# Nanobody variants against a Paenibacillus pentapeptide repeat protein

The target was a pentapeptide repeat family protein from Paenibacillus, possibly a single domain of it.

Target sequence: MVGSDFAGASMDGITIVGGDWSYTNLRHVNLSKQELKGIRLMETDLSESNLQKANLREADLSGVRLTRATLKGADLRGAKMDRVDYKSFDLTGVRIDLEQAVNVARAYGAKVD

Starting nanobody (VHH, 125 residues): QVQLVESGGGSVQAGGSLRLSCAASGTLSSRWAVGWFRQAPGKEREGVAALINGGAGTYYADSVKGRFTVSLDNAKNTVYLQMNSLKPEDTALYYCAAFESRGRSFVDASEYDYWGQGTQVTVSA

The site lay near the target's N-terminus, comprising the strand I14, T15 and I16 and loop residues between S4 and R27. Numbering is sequential along each chain rather than by an antibody scheme. All structures and binding effects described here were predicted, and none was measured.

The starting binder, which served as the first lead, approached mainly through CDR2, hydrogen-bonding to the target backbone and packing against target G13, I14 and W21. Its CDR1 residue R31 bonded to the backbone of target D20 and S22, and its CDR3 residue V107 rested on target F6. All mutations below were in the binder.

## 1. N53V and G103H

N53 in CDR2 hydrogen-bonded to the backbone of target D20 and packed against W21, while G103 in CDR3 had no stable contact. With both replaced, the modelled interface deteriorated sharply, and no reliable binding mode emerged. Valine has no side chain donor to replace the asparagine amide, and histidine may have been too bulky at 103.

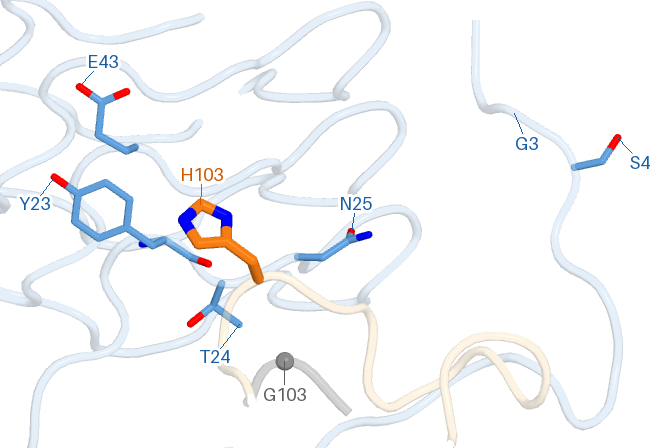
G103H is shown near target Y23, T24 and N25, with the old side chain gray, the new one orange and target residues blue. Here and below, any dashes link polar atoms that lie close in one sampled model; the text goes by what most predictions agree on, which may be fewer bonds.

## 2. G103A and S105P

In CDR3, G103 made no lasting contact and S105 only grazed target S4. This pair was computed to be favorable, and the variant became the current lead. The binder shifted, with A103 forming a backbone hydrogen bond to target N25, P105 packing against target W21 and T24, and binder I52 reaching target I14. Both mutations restrict backbone motion and may have steadied the loop, while the proline ring offered a nonpolar face to the tryptophan.

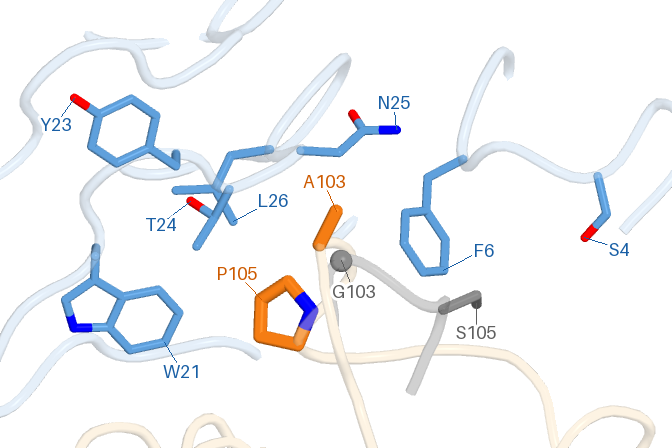
G103A and S105P are shown with target W21, T24, N25 and their neighbors.

## 3. A56G and E111D

A56 in CDR2 made backbone hydrogen bonds with target V17 and G18 and leaned on W21, whereas E111 in CDR3 had no consistent partner. Computed binding went down steeply, and the complex could not be modelled with confidence. Glycine plausibly removed the packing on W21 and loosened the bonded backbone, although E111D could have contributed.

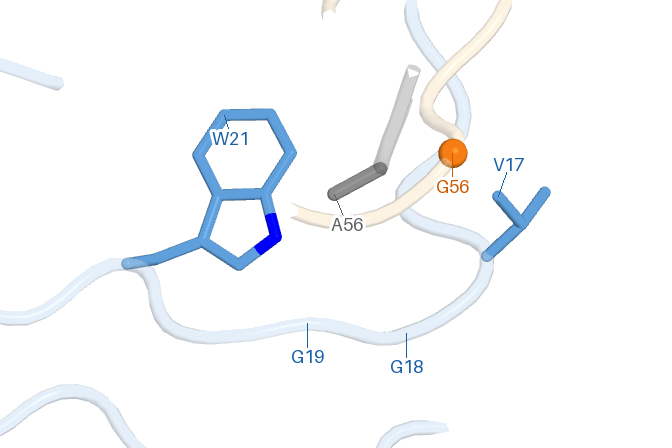
A56G, overlaid on the earlier design's pose, is shown with target V17, G18, G19 and W21.

## 4. Y59D and F106L

Y59 in CDR2 lay against target G13, and F106 in CDR3 covered target F6, M11 and I14. The combination was computed to be strongly unfavorable. In a shifted pose, D59 touched target I14 and L106 retained only F6. Binder Y60 and A103 lost their backbone bonds to target G13 and N25, and P105 left target W21. Placing a carboxylate against this nonpolar patch was a likely cost.

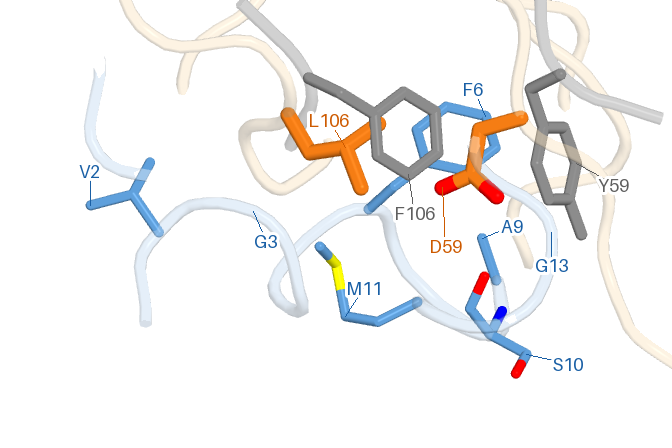
F106L and Y59D are shown with target F6, A9, S10, M11 and G13.

## 5. T58S and A103G

T58 in CDR2 and A103 in CDR3 bonded, backbone to backbone, with target T15 and N25, respectively. Computed binding went down. Both bonds survived and binder A109 gained one to target D5, but binder R31, A56 and Y60 lost bonds to target D20, G18 and G13. Each mutation removed a methyl group, so added flexibility may have weakened the surrounding contacts.

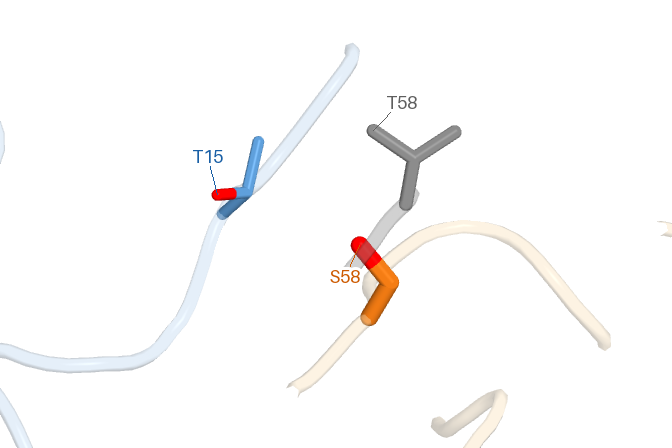
T58S is shown beside target T15.

## 6. G55R and F106W

G55 in CDR2 brushed target V17, and F106 sat against target F6, M11 and I14. The modelled interface deteriorated greatly, leaving no dependable pose. Arginine may have strained a turn suited to glycine, or tryptophan may have overfilled the space beside target F6.

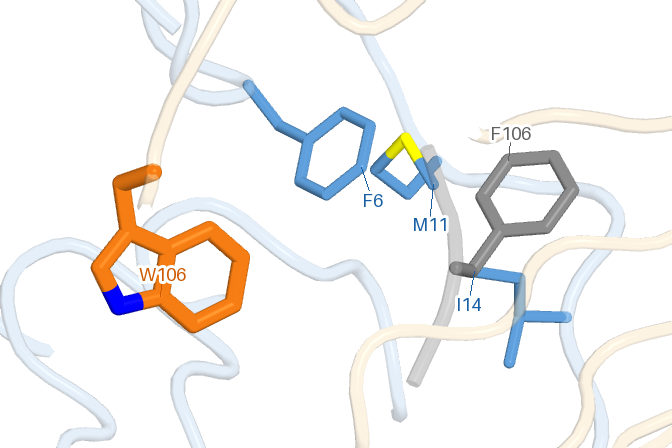
F106W, overlaid on the earlier design's pose, is shown with target F6, M11 and I14.

## 7. G57E and T58F

G57 in CDR2 lightly touched target T15, I16, V17 and W21, and its neighbor T58 bonded to the backbone of T15. These mutations were computed to be highly unfavorable, with no credible placement of the binder. The two backbones ran close together here, probably leaving little room for glutamate at 57. Phenylalanine at 58 may also have disturbed the pairing.

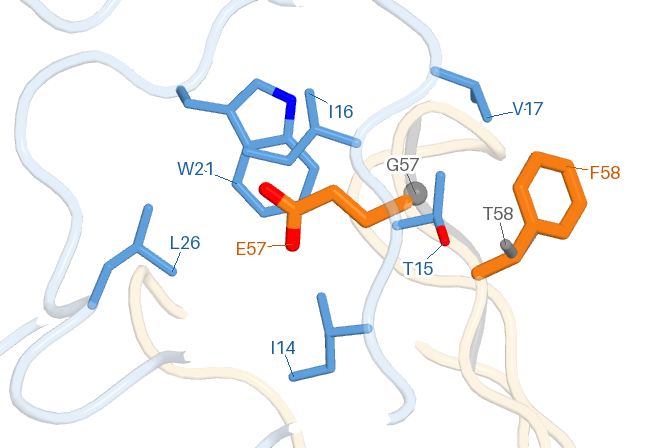
G57E and T58F, overlaid on the earlier design's pose, are shown with target I14, T15, I16, V17 and W21.

## 8. A56M and D108N

A56 bonded to the backbone of target V17 and G18 and touched W21, while D108 in CDR3 made glancing contact with target S4 and F6. The modelled interface improved, and this variant took over as the current lead. M56 kept both bonds and extended its packing across target G18, G19 and W21, and N108 settled against target D5. Flexible methionine likely suited the surface left open by two glycines, and removing the charge at 108 may have eased the approach to an aspartate. Their individual shares were not resolved.

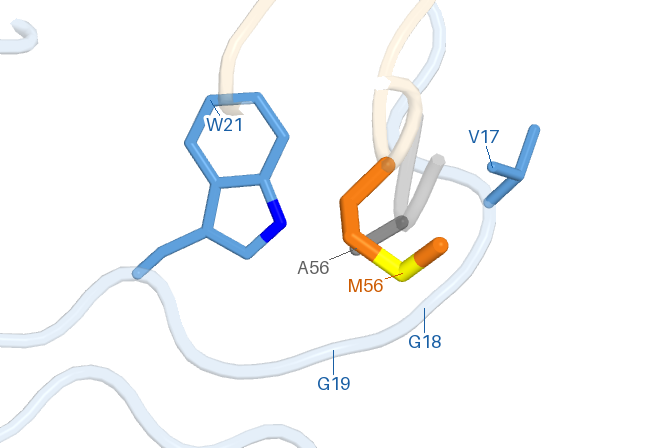
A56M is shown with target V17, G18, G19 and W21.

## 9. N53V and T58Y

N53 engaged target D20 and W21, and T58 paired with the backbone of target T15. Computed binding went down markedly, and the binder found no well-defined pose. As in variant 1, valine removed the amide that could bond to target D20. As in variant 7, an aromatic ring replaced threonine at 58. Either could account for the result.

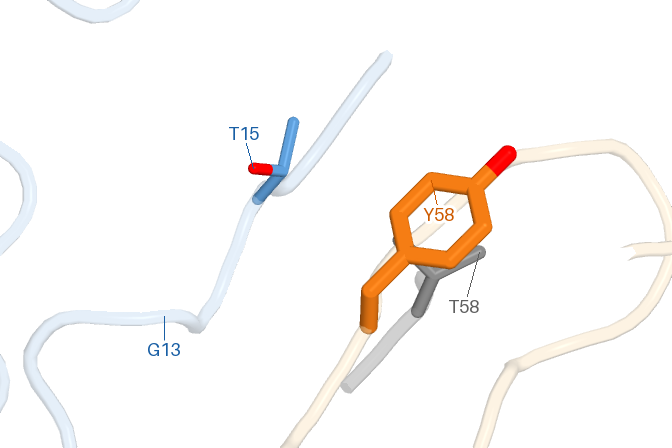
T58Y is shown with target G13 and T15.

## 10. S101N and F106L

S101 in CDR3 had no persistent target contact, and F106 packed against target F6 and I14. Computed binding went up, making this variant the current lead. L106 preserved both contacts and N101 formed no stable ones, so the contacts did not explain the gain. Leucine evidently could serve this nonpolar patch, which suggested that Y59D was the main liability in variant 4, although the backgrounds differed.

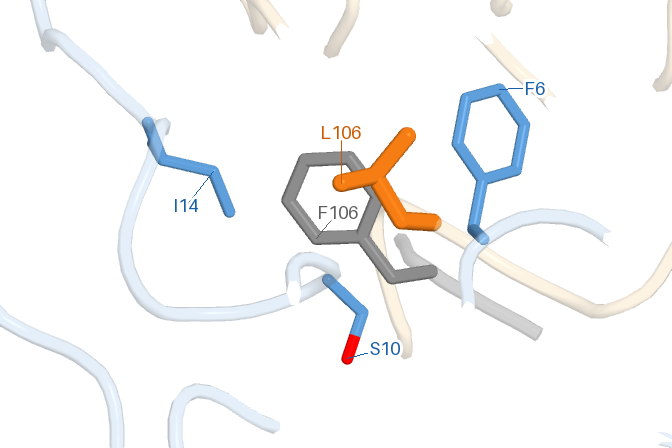
F106L is shown with target F6, S10 and I14.

## 11. A50P and Y112S

A50 in CDR2 just reached target F6, against which Y112 in CDR3 also packed. The pair was computed to be very unfavorable and yielded no trustworthy complex. Serine removed an aromatic partner of target F6, while proline may have distorted the strand leading into CDR2.

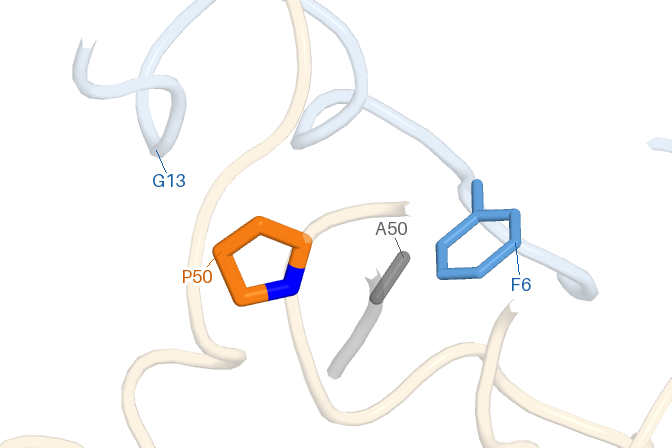
A50P, overlaid on the earlier design's pose, is shown with target F6 and G13.

## 12. A50F and A103R

A50 had marginal contact with target F6, and A103 held the backbone bond to target N25. Here the modelled interface deteriorated severely, and the pose became uncertain. Both mutations put large side chains in place of a methyl group, so crowding was a plausible cause, consistent with the result for histidine at 103.

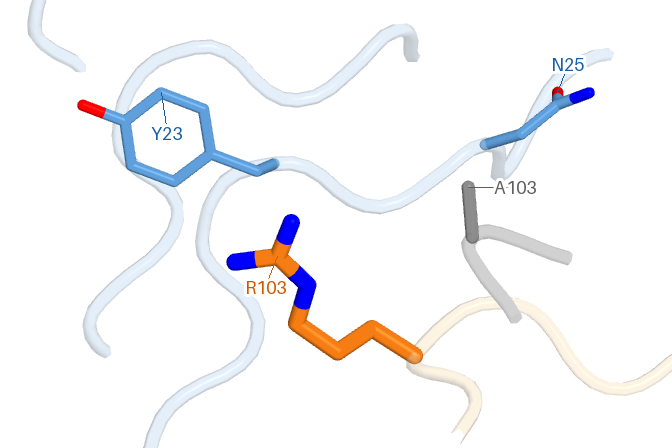
A103R, overlaid on the earlier design's pose, is shown with target Y23 and N25.

## 13. R31N and V107F

R31 hydrogen-bonded to target T24 and the backbone of S22, whereas V107 by now only skimmed target F6. A large drop in computed binding followed, without a reliable pose. Asparagine was probably too short to reproduce the arginine bonds, and phenylalanine may have crowded the binder residues around target F6.

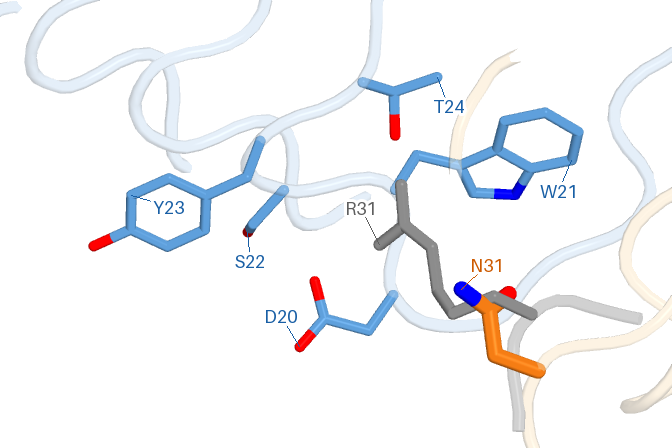
R31N, overlaid on the earlier design's pose, is shown with target D20, W21, S22, Y23 and T24.

## 14. G57P and Y59R

G57 skirted target T15, I16, V17 and W21, and Y59 packed against target F6, G13 and I14. Computed binding went down sharply, and no convincing complex was obtained. Proline could have bent the segment paired with the target strand, while arginine brought a charge to a largely nonpolar patch.

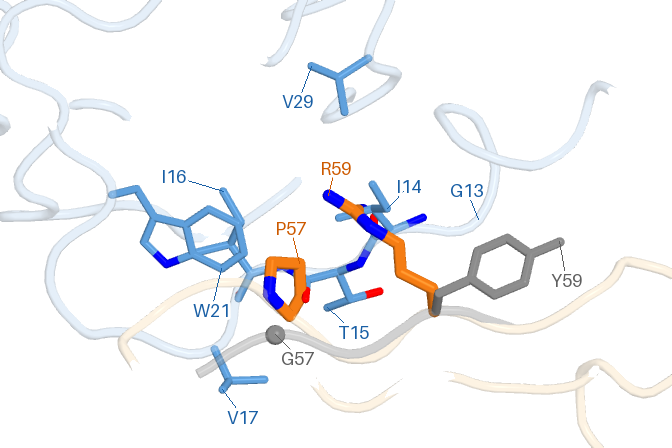
Y59R and G57P, overlaid on the earlier design's pose, are shown with target G13, I14, T15, I16, V17 and W21.

## 15. Y59W and L106P

Y59 and L106 both contacted target F6 and I14, with Y59 also covering G13. Replacing them was computed to be strongly unfavorable. W59 kept all three contacts, but P106 lost I14 and scarcely reached F6. Binder R31 and Y60 also lost their bonds to target T24 and G13. Proline probably lacked the reach of leucine, and the larger ring at 59 may have displaced the adjacent backbone.

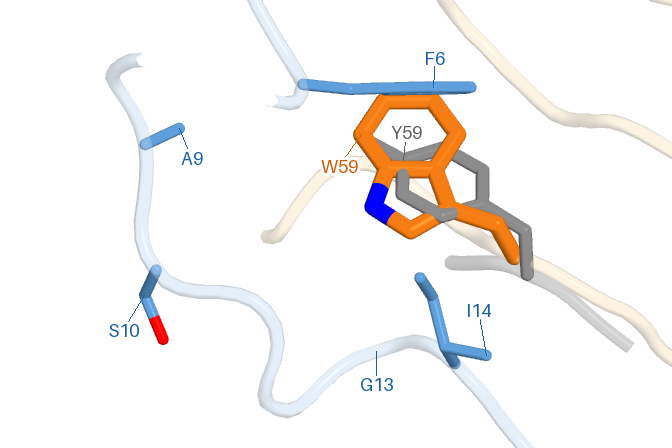
Y59W is shown with target F6, A9, S10, G13 and I14.

## 16. P105G and S110T

P105 packed against target W21, T24 and L26, while S110 in CDR3 had no regular contact. The modelled interface deteriorated. Neither new residue held on to the target, and the binder shifted. Binder R31 gained a salt bridge and a hydrogen bond with target D20, but I52 and Y59 left target I14, and A103 lost its bond to target N25. Together with variant 2, this suggested that proline supplied both packing and loop rigidity.

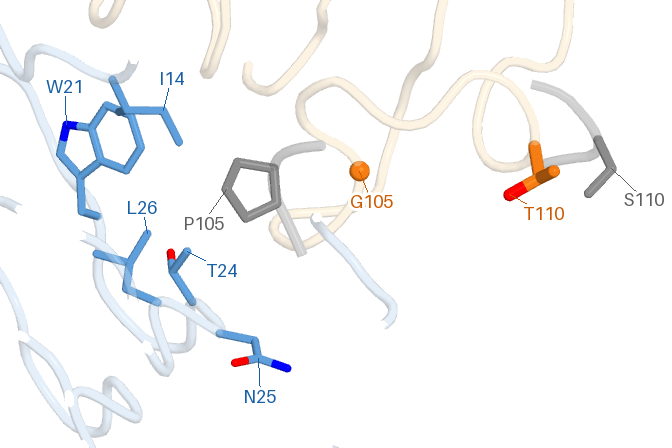
P105G and S110T are shown with target I14, W21, T24, N25 and L26.

## 17. G57Y and V107W

G57 lay lightly along target T15, I16, V17 and W21, and V107 was at the edge of target F6. Computed binding went down steeply, with no dependable binding mode. Large rings may have fitted neither position, in keeping with the earlier variants at 57 and 107.

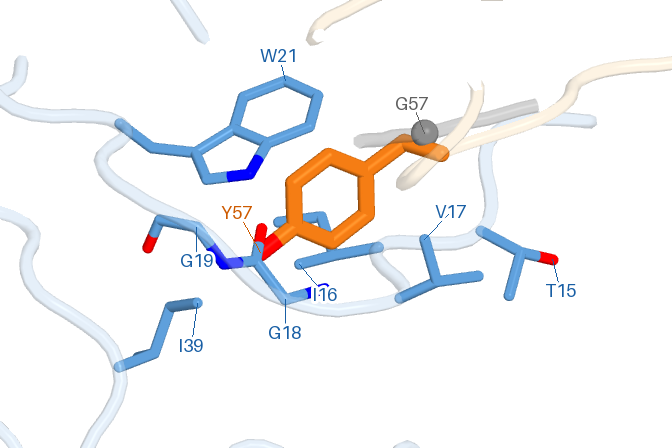
G57Y, overlaid on the earlier design's pose, is shown with target T15, I16, V17, G18, G19 and W21.

## 18. G57F and S110A

G57 grazed target T15, I16, V17 and W21, and S110 lacked a stable partner. The modelled interface deteriorated drastically, and the binder could not be placed reliably. Because S110A was a small change at a position without steady contact, the ring at 57 was the likelier cause.

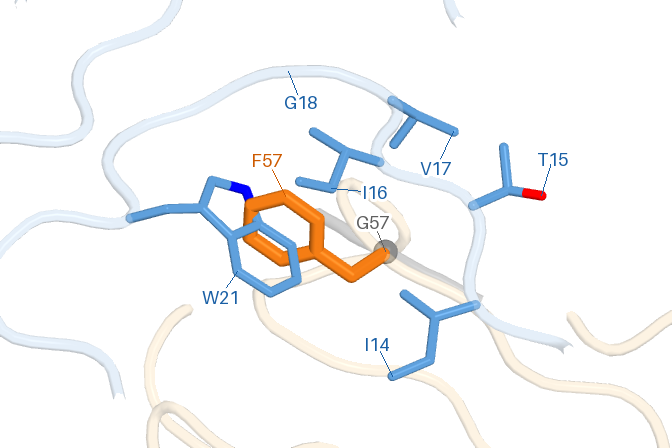
G57F, overlaid on the earlier design's pose, is shown with target I14, T15, I16, V17, G18 and W21.

## 19. I52Y and G57P

I52 in CDR2 bridged target I14 and W21, while G57 lightly touched W21 and the stretch from T15 to V17. The mutations were computed to be highly unfavorable, and the pose was unresolved. Tyrosine may have been too large for the space isoleucine filled, and proline again removed the glycine next to the paired backbone.

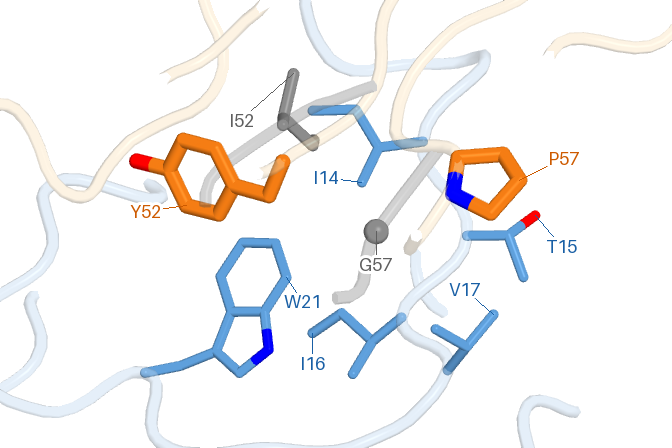
G57P and I52Y, overlaid on the earlier design's pose, are shown with target I14, T15, I16, V17 and W21.

## The best design and the target's preferences

Variant 10 was the best overall, carrying A56M, S101N, G103A, S105P, F106L and D108N. Its computed binding was far above that of the starting nanobody, and its interface was predicted with confidence.

Final sequence: QVQLVESGGGSVQAGGSLRLSCAASGTLSSRWAVGWFRQAPGKEREGVAALINGGMGTYYADSVKGRFTVSLDNAKNTVYLQMNSLKPEDTALYYCAAFENRARPLVNASEYDYWGQGTQVTVSA

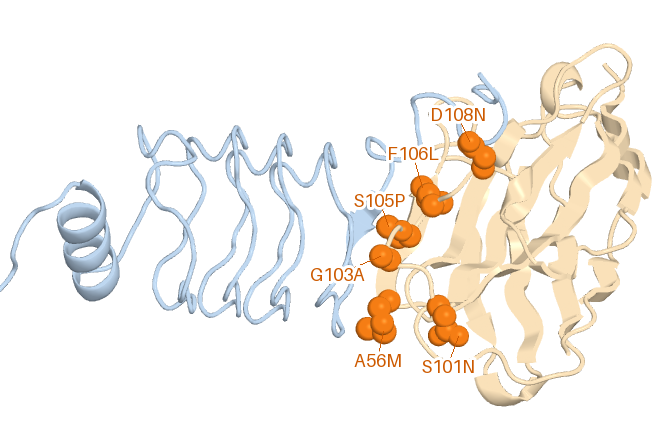
The final complex is shown with the target pale blue, the binder pale orange and side chains that differ from the start as orange spheres.

Because mutations came in pairs, preferences at single positions remained inferences. The predictions favored close backbone pairing, with binder M56, T58 and Y60 bonded to target V17 and G18, T15, and G13, respectively. Glycine at 57 appeared important to this arrangement, since every variant replacing it lost a reliable pose, and threonine was preferred at 58. Further backbone bonds joined binder A103 to target N25, and binder G47 and A109 to target D5.

Two nonpolar patches carried most of the packing. Target W21 was surrounded by binder I52, N53, M56 and P105, with methionine favored at 56 and a rigid proline at 105. Target F6 was met by binder F37, Y59, L106 and Y112, with Y59 and L106 also covering target I14. Tyrosine suited 59, and leucine or phenylalanine suited 106. Alongside these patches, the predictions favored hydrogen bond donors, namely a long arginine at 31 for target S22 and T24 and an asparagine at 53 for the backbone of target D20.

The predictions argued against charge at 59, bulky side chains at 50, 52, 58, 103 and 107, proline at 50 or 106, and glycine at 56 or 105. Above all, they favored leaving 57 without a side chain and adding packing only where the backbone pairing stayed intact.